Q: Which surface of the target, a glutaredoxin from Alteromonadales, does this nanobody cover?

Target: MNKTPTQEDSLTLYHFVGCPFCTIAISPIKKLNLNVEMRDTMQNPQYRAELVKAMGRGTVPVLKIVAKDGTEKWLPESRDIAKYLEQKYG

Starting binder: QVQLAESGGGLVQPGGSLRLSCSASGGFDDVYINGWYRQAPGKQRELVASIFVFSSGGTNYADSVKGRFTISRDNVEKRVYLEMNNLKPEDTAVYYCNAEASSRSYWGQGTQVTVSS

Computed backbone of the complex, before any changes:
């Protein structure tokens, strides 16, 4: 059942399967039923390259936030990602 | 409500530096991002730099200003800065301070930056 007609930002989480810090960011995504594209940086080297270009390093998790007007923001750190998602969508 | 005021704009020669400052009055309770945007005549407003108010202080920059501009935030004074170095004529624009909150966006009235050719 689709629940997020009010989610206007495009959200992408850079992560990899088995990353323990990534679970902290994923928890509110599931709880709030958000539409988030998952980009696994270990399975796809182009995703790691995108992350390094934006952030200067390949550390995950990172949330890419794209507004309706196309502006991009990149938020590192699992706990800050979780806090942002709870504050914005909670 | 939050009110934002920019300062530090002016006329500068190419290669010069300016420091923009943004002060805020009123409540800040749910702001999660501060930013600087700019608008040149005949162009759309574009993001220059942003900073998250969280412990990481995550920053984002437009490609055109990376390595030349630095955003920072004073959490005690609730003041946001944009250090602009190696300024170019294409940086000429009105610069706007921004605060994003869960309920709305807040904008300043803008400060003119002119880089003479």
């Amino acid at each position: 059942m689709n629940k997020t007609p009010t989610q206007e930002d495009s959200l992408t989480l850079y992560h990899f399967v088995g990353c323990p810090f990534c679970t902290i960011a994923i928890s509110p995504i599931k709880k709030l039923n958000l539409n988030v594209e998952m980009r696994d940086t270990m399975q796809n080297p182009q995703y790691r390259a995108e992350l390094v270009k934006a952030m200067g390093r390949g550390t995950v998790p990172v949330l890419k936030i794209v507004a309706k007007d196309g502006t991009e923001k990149w938020l590192p750190e699992s706990r800050d990602i979780a806090k942002y998602l709870e504050q914005k969508y909670g | 409500q939050v009110q934002l005021a920019e300062s530090g704009g002016g006329l500068v020669q190419p290669g010069g530096s300016l420091r923009l400052s943004c002060s805020a009055s009123g409540g800040f309770d749910d702001v999660y991002i501060n930013g600087w945007y700019r608008q040149a005549p005949g162009k759309q407003r574009e993001l220059v730099a942003s900073i998250f108010v969280f412990s990481s202080g995550g920053t984002n920059y437009a490609d055109s200003v990376k390595g030349r501009f630095t955003i920072s935030r004073d959490n005690v004074e609730k003041r946001v800065y944009l250090e602009m170095n190696n300024l170019k004529p294409e940086d000429t624009a009105v610069y706007y301070c921004n605060a994003e909150a869960s309920s709305r966006s807040y904008w300043g009235q803008g400060t003119q930056v002119t880089v003479s050719s």

A: It covers a strand carrying target K73 and L75, and a helix carrying D80, Y84, Q87 and K88. Numbering is sequential along each chain, not an antibody scheme. All structures and binding effects here are predictions, not experimental findings. Each candidate is compared with the template, the best design so far.

Q: How does predicted affinity change with the binder substitutions D30R/F52V/S102V?

A: It falls sharply, and no reliable pose emerges. In CDR2, F52 nestles against target I65, K73, L75 and Y84. Valine probably underfills that patch, though the other substitutions may contribute.

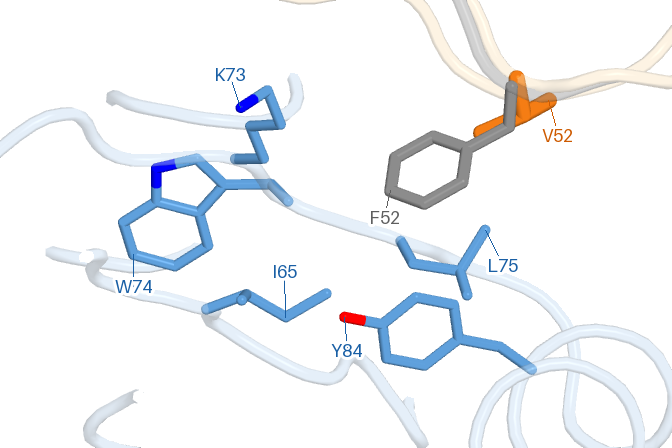
F52V overlaid on the template pose, old side chain gray and new orange, with target I65, L75 and Y84 blue. The close-ups each come from a single predicted structure, whose polar contacts are dashed; the text goes by what most predictions agree on, which may be fewer bonds.

Q: Is V31L/Y32N/S55T likely to make the binder stickier?

A: No, likely far less sticky, with no dependable placement. CDR1's Y32 lies against target Y84, Q87 and K88, and S55 hydrogen-bonds to target D80. Disturbing either could be costly.

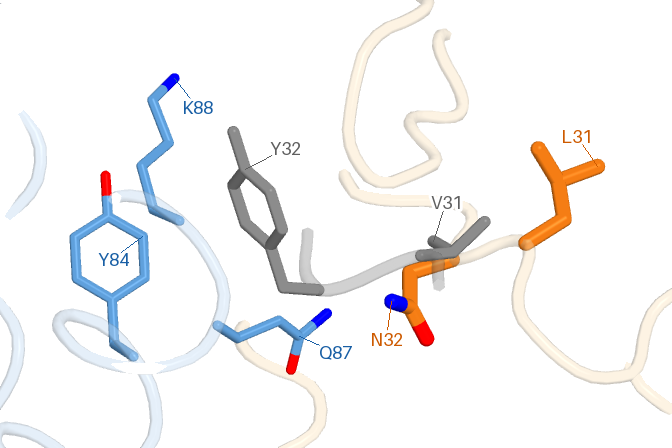
Y32N/V31L overlaid on the template pose near target Y84, Q87 and K88.

Q: Would F52Y/F54K strengthen the grip?

A: No, the predicted grip weakens greatly, leaving the pose uncertain. Both phenylalanines touch target L75 and Y84, where a hydroxyl or charge may be hard to bury.

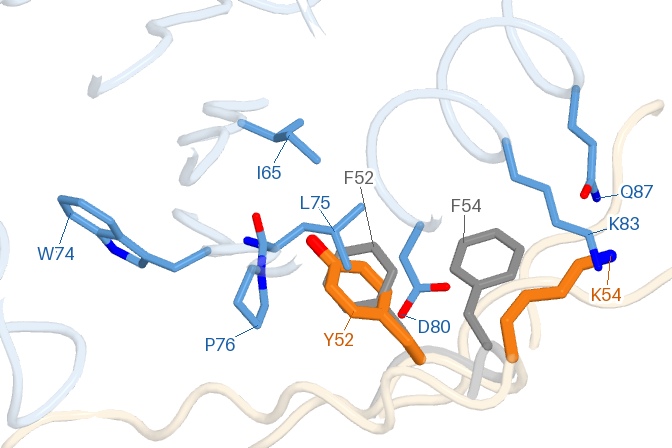
F52Y/F54K overlaid on the template pose near target I65, L75 and D80.

Q: Could G58A weaken the interaction?

A: Unlikely; it should strengthen it, and this becomes the template. CDR2's glycine only grazes target P76, whereas alanine's methyl rests against it, apparently outweighing F54's lost contact with target L75.

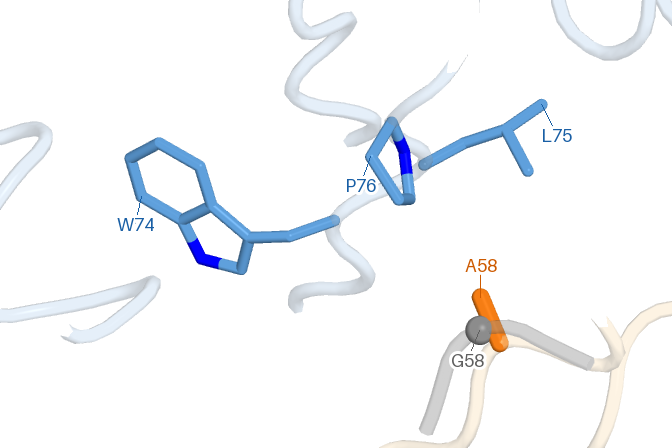
G58A beside target W74, L75 and P76.

Q: What does S55N/S102N do to predicted affinity?

A: It drops steeply, without a trustworthy pose. Asparagine may spoil S55's hydrogen bond to target D80, but its effect is not isolated.

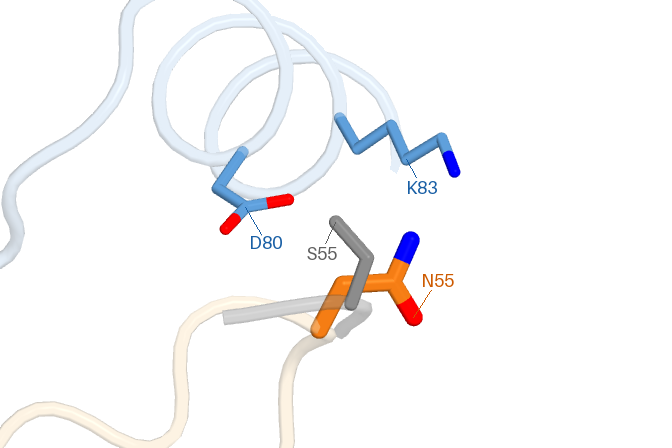
S55N beside target D80 and K83.

Q: Is Y32H likely to make the binder stickier?

A: No, likely much less sticky, with no convincing pose. The smaller, more polar histidine presumably replaces tyrosine's packing against target Y84, Q87 and K88 poorly.

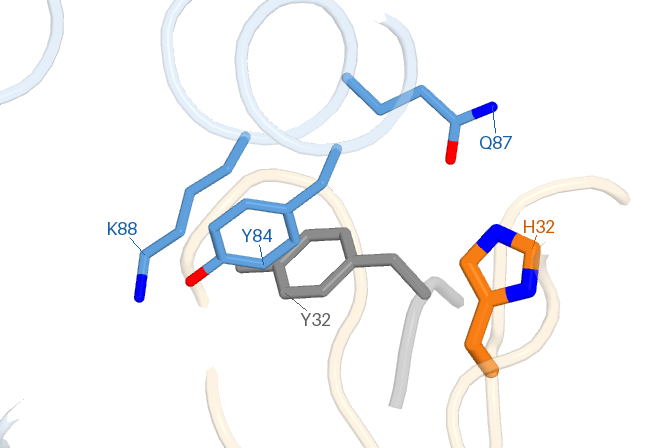
Y32H overlaid on the template pose near target Y84, Q87 and K88.

Q: Would Y32Q/S50G tighten the grip?

A: No, the modelled grip is far weaker and the placement unresolved. Position 32 again turns more polar, while glycine removes the side chain touching target K73.

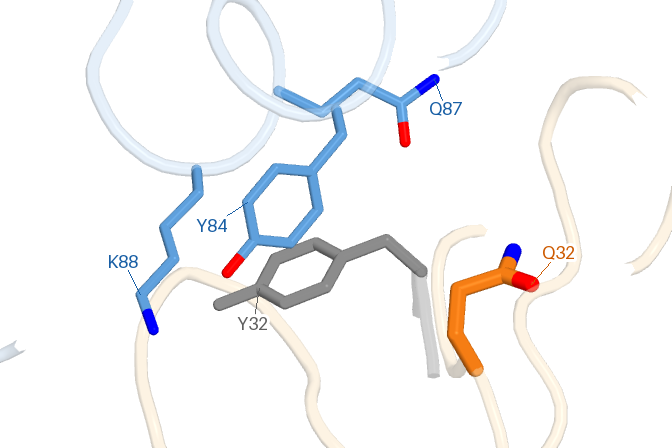
Y32Q overlaid on the template pose near target Y84, Q87 and K88.

Q: Could Y32L/S102G weaken the interaction?

A: Unlikely; it should strengthen it, and both substitutions carry forward. Leucine keeps the contacts with target Y84, Q87 and K88, so a ring appears unnecessary. G102 still only brushes the helix, but may let CDR3 adjust, since binder E100 gains a salt bridge to target K88.

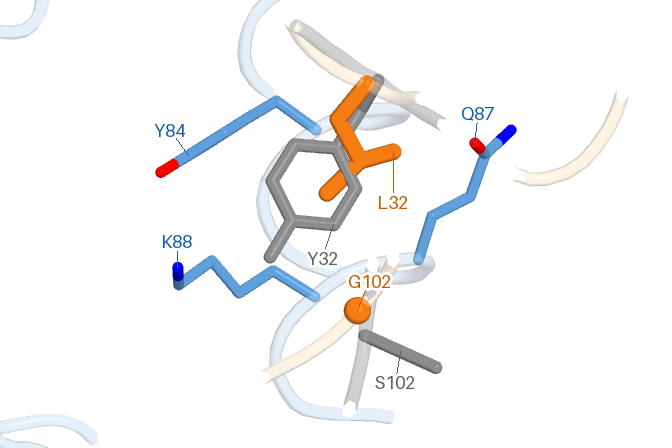
Y32L/S102G beside target Y84, Q87 and K88.

Q: How does predicted affinity respond to F52L?

A: It falls sharply, with no reliable pose. Hydrophobicity alone seems insufficient here: the patch around target I65, L75 and Y84 probably needs phenylalanine's broad, flat ring.

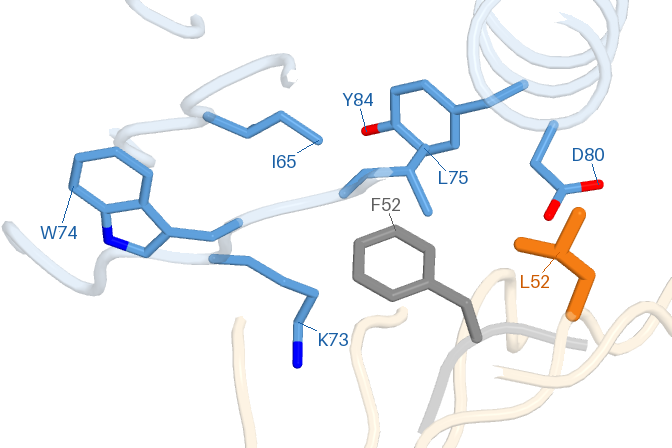
F52L beside target I65, K73, L75 and Y84.

Q: Is L32Q/I33V/E100D likely to make the binder stickier?

A: No, likely less sticky. Q32 gains a hydrogen bond to target Q87 but leaves K88. The shorter V33 loses target Y84, and D100 bridges only target K73, suggesting that reach matters.

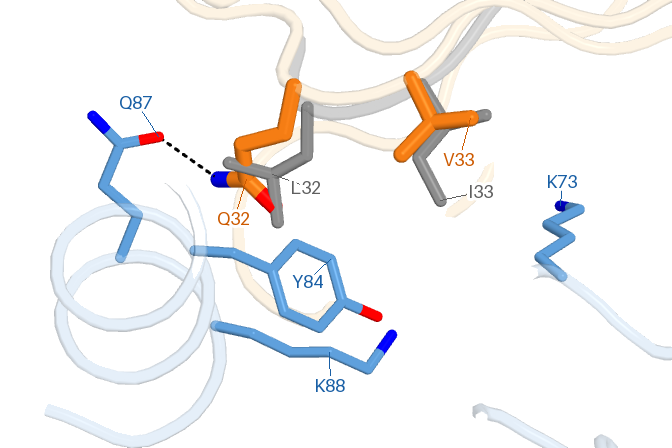
L32Q/I33V beside target K73, Y84, Q87 and K88.

Q: Would I33Y/S56R strengthen the grip?

A: No, the computed grip loosens greatly. Arginine gives up S56's hydrogen bonds to target D80, despite its complementary charge. Y33 loses target Y84, and binder Y37, L47 and S50 lose target K73.

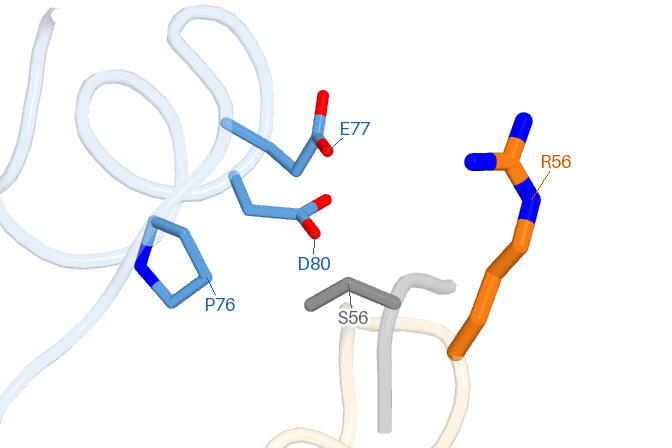
S56R beside target P76, E77 and D80.

Q: Could S56R/E100F/G102L weaken the interaction?

A: Yes, it likely weakens it severely, leaving no credible pose. The candidate removes both the serine that bonds to target D80 and the charge paired with target K73 and K88.

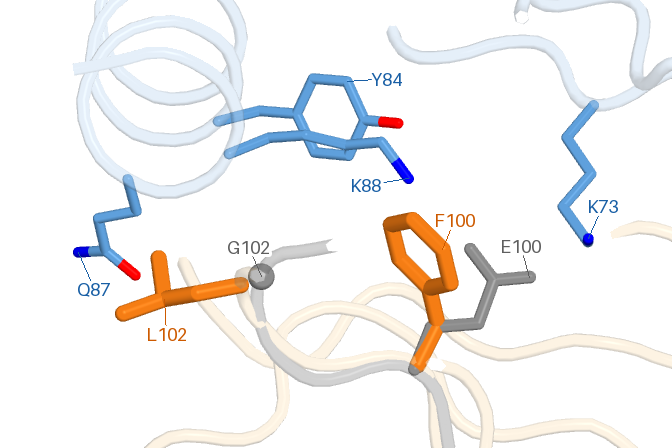
E100F/G102L overlaid on the template pose near target K73, Y84 and K88.

Q: What happens to predicted affinity with D30N/S103R?

A: It rises, giving a new template. Position 30 has no steady contact before or after. The likelier contributor is CDR3's R103, which, unlike serine, reaches target P5 and hydrogen-bonds to the backbone of target T6 and K88.

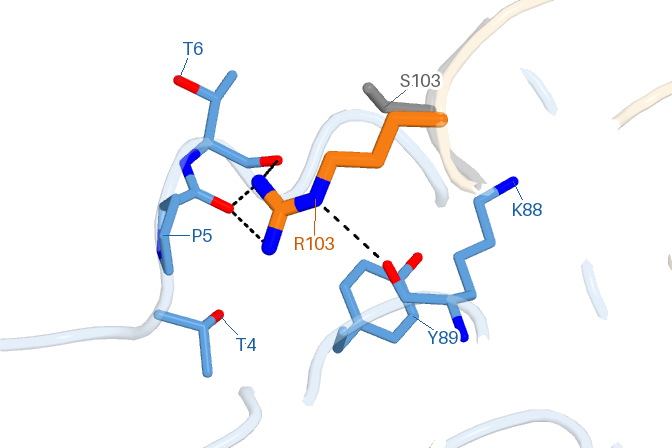
S103R beside target P5, T6 and K88.

Q: Is F52M/S56L likely to make the binder stickier?

A: No, likely far less sticky, and its placement is uncertain. Methionine lacks the ring that meets target L75 and Y84, and leucine has no hydroxyl for target D80.

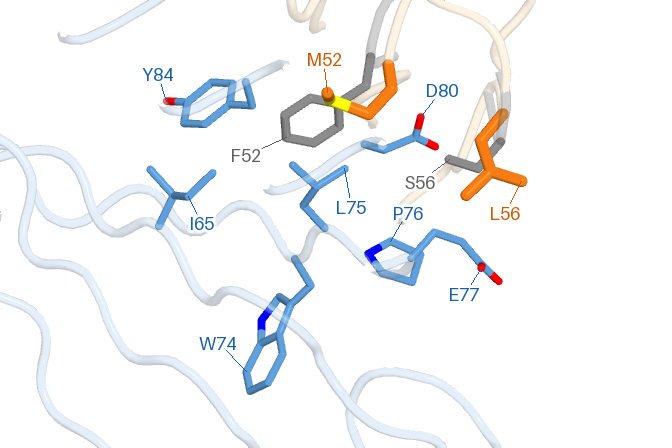
F52M/S56L beside target I65, L75, D80 and Y84.

Q: Would F54W/R103W strengthen the grip?

A: No, the expected grip is much weaker. W103 forfeits arginine's bonds to the target backbone. W54 gains target L75 but leaves D80, and its bulk may displace binder S55 and S56, which lose hydrogen bonds to that aspartate.

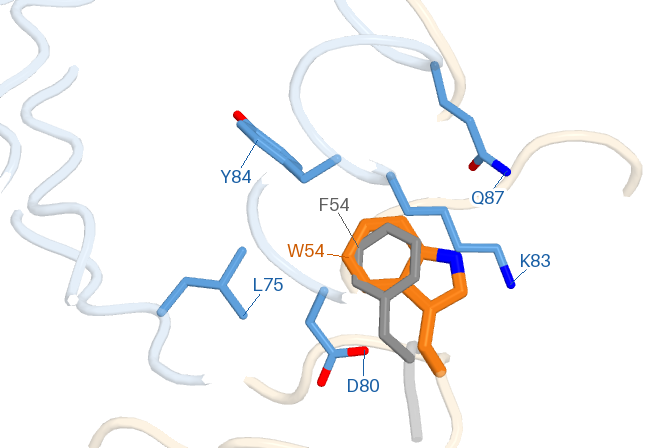
F54W beside target L75, D80, K83 and Y84.

Q: Could S50Q/F52M/R103T weaken the interaction?

A: Yes, it likely weakens it greatly, with no dependable pose. F52's ring and R103's reach disappear together, and glutamine may crowd target K73.

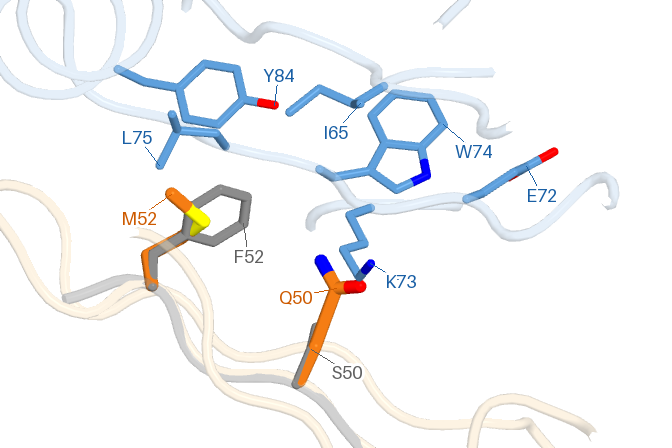
F52M/S50Q overlaid on the template pose near target K73, L75 and Y84.

Q: How does I33A/F54Y/S55E change predicted affinity?

A: It rises, and all three substitutions enter the template. Y54 keeps the packing against target D80, K83 and Y84 and adds a hydrogen bond to target Q87, as does binder N30's backbone. These gains may outweigh the loss of I33's packing, S55's bond to target D80 and Y37's bond to target K73.

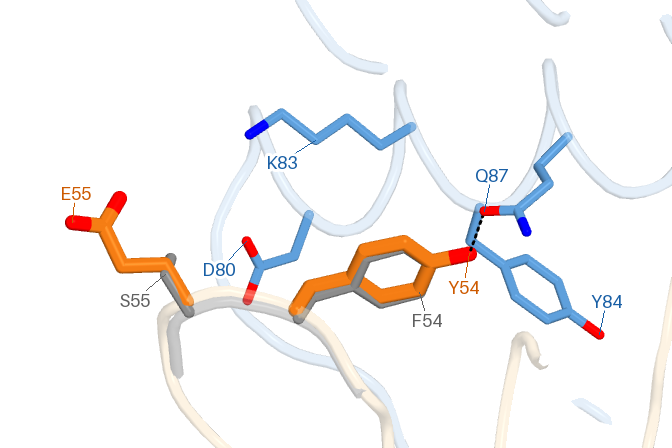
F54Y/S55E beside target D80, K83, Y84 and Q87.

Q: Is L32W/Y54F likely to make the binder stickier?

A: No, likely less sticky. Tryptophan touches the same target residues as leucine, while F54 gains target L75 but cannot bond to Q87. Binder N30 also loses its bond to Q87, and E100 its bridge to target K73. Either substitution could be responsible.

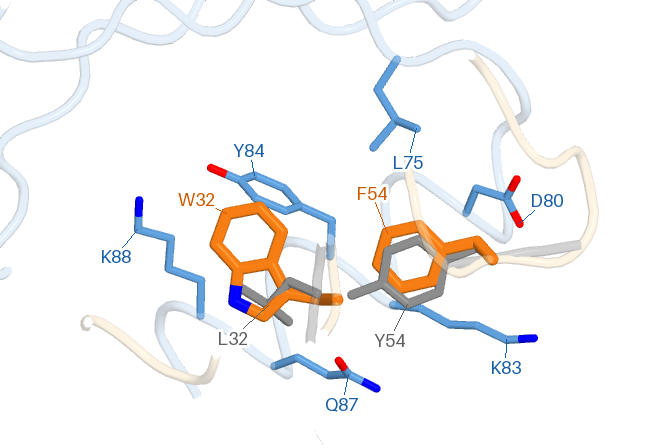
Y54F/L32W beside target L75, Y84, Q87 and K88.

Q: Which design is best overall?

A: The one carrying D30N/Y32L/I33A/F54Y/S55E/G58A/S102G/S103R. It is predicted to bind far better than the start, with a confidently modelled interface.

Final binder: QVQLAESGGGLVQPGGSLRLSCSASGGFDNVLANGWYRQAPGKQRELVASIFVYESGATNYADSVKGRFTISRDNVEKRVYLEMNNLKPEDTAVYYCNAEAGRRSYWGQGTQVTVSS

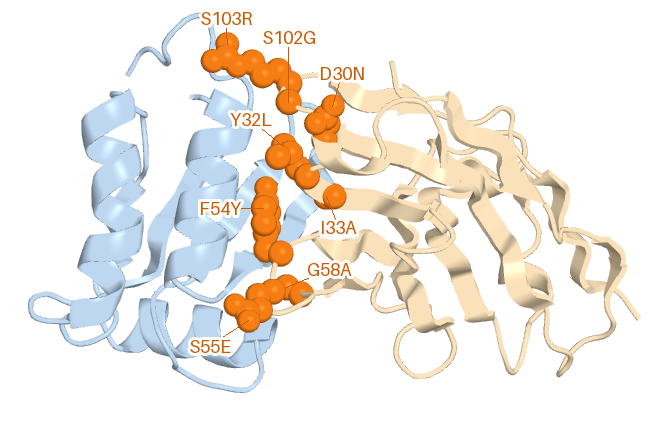
The final complex, target pale blue and binder pale orange, with side chains that differ from the start as orange spheres.

Q: What does this target want from a binder?

A: The predictions favor phenylalanine at 52 against target I65, L75 and Y84, with leucine at 32 and tyrosine at 54 along the helix, the latter bonding to target Q87. Small residues suit the target's loop and the start of its helix: alanine at 58 for P76, and serine at 56 for E77 and D80. In CDR3, they favor long, charged side chains: glutamate at 100 between target K73 and K88, and arginine at 103 reaching the target backbone.

They argue against replacing F52, putting histidine or an amide at 32, enlarging 56, or removing the charges at 100 and 103. Only G58A, Y32H and F52L appear alone, so the other preferences are inferred from combined substitutions.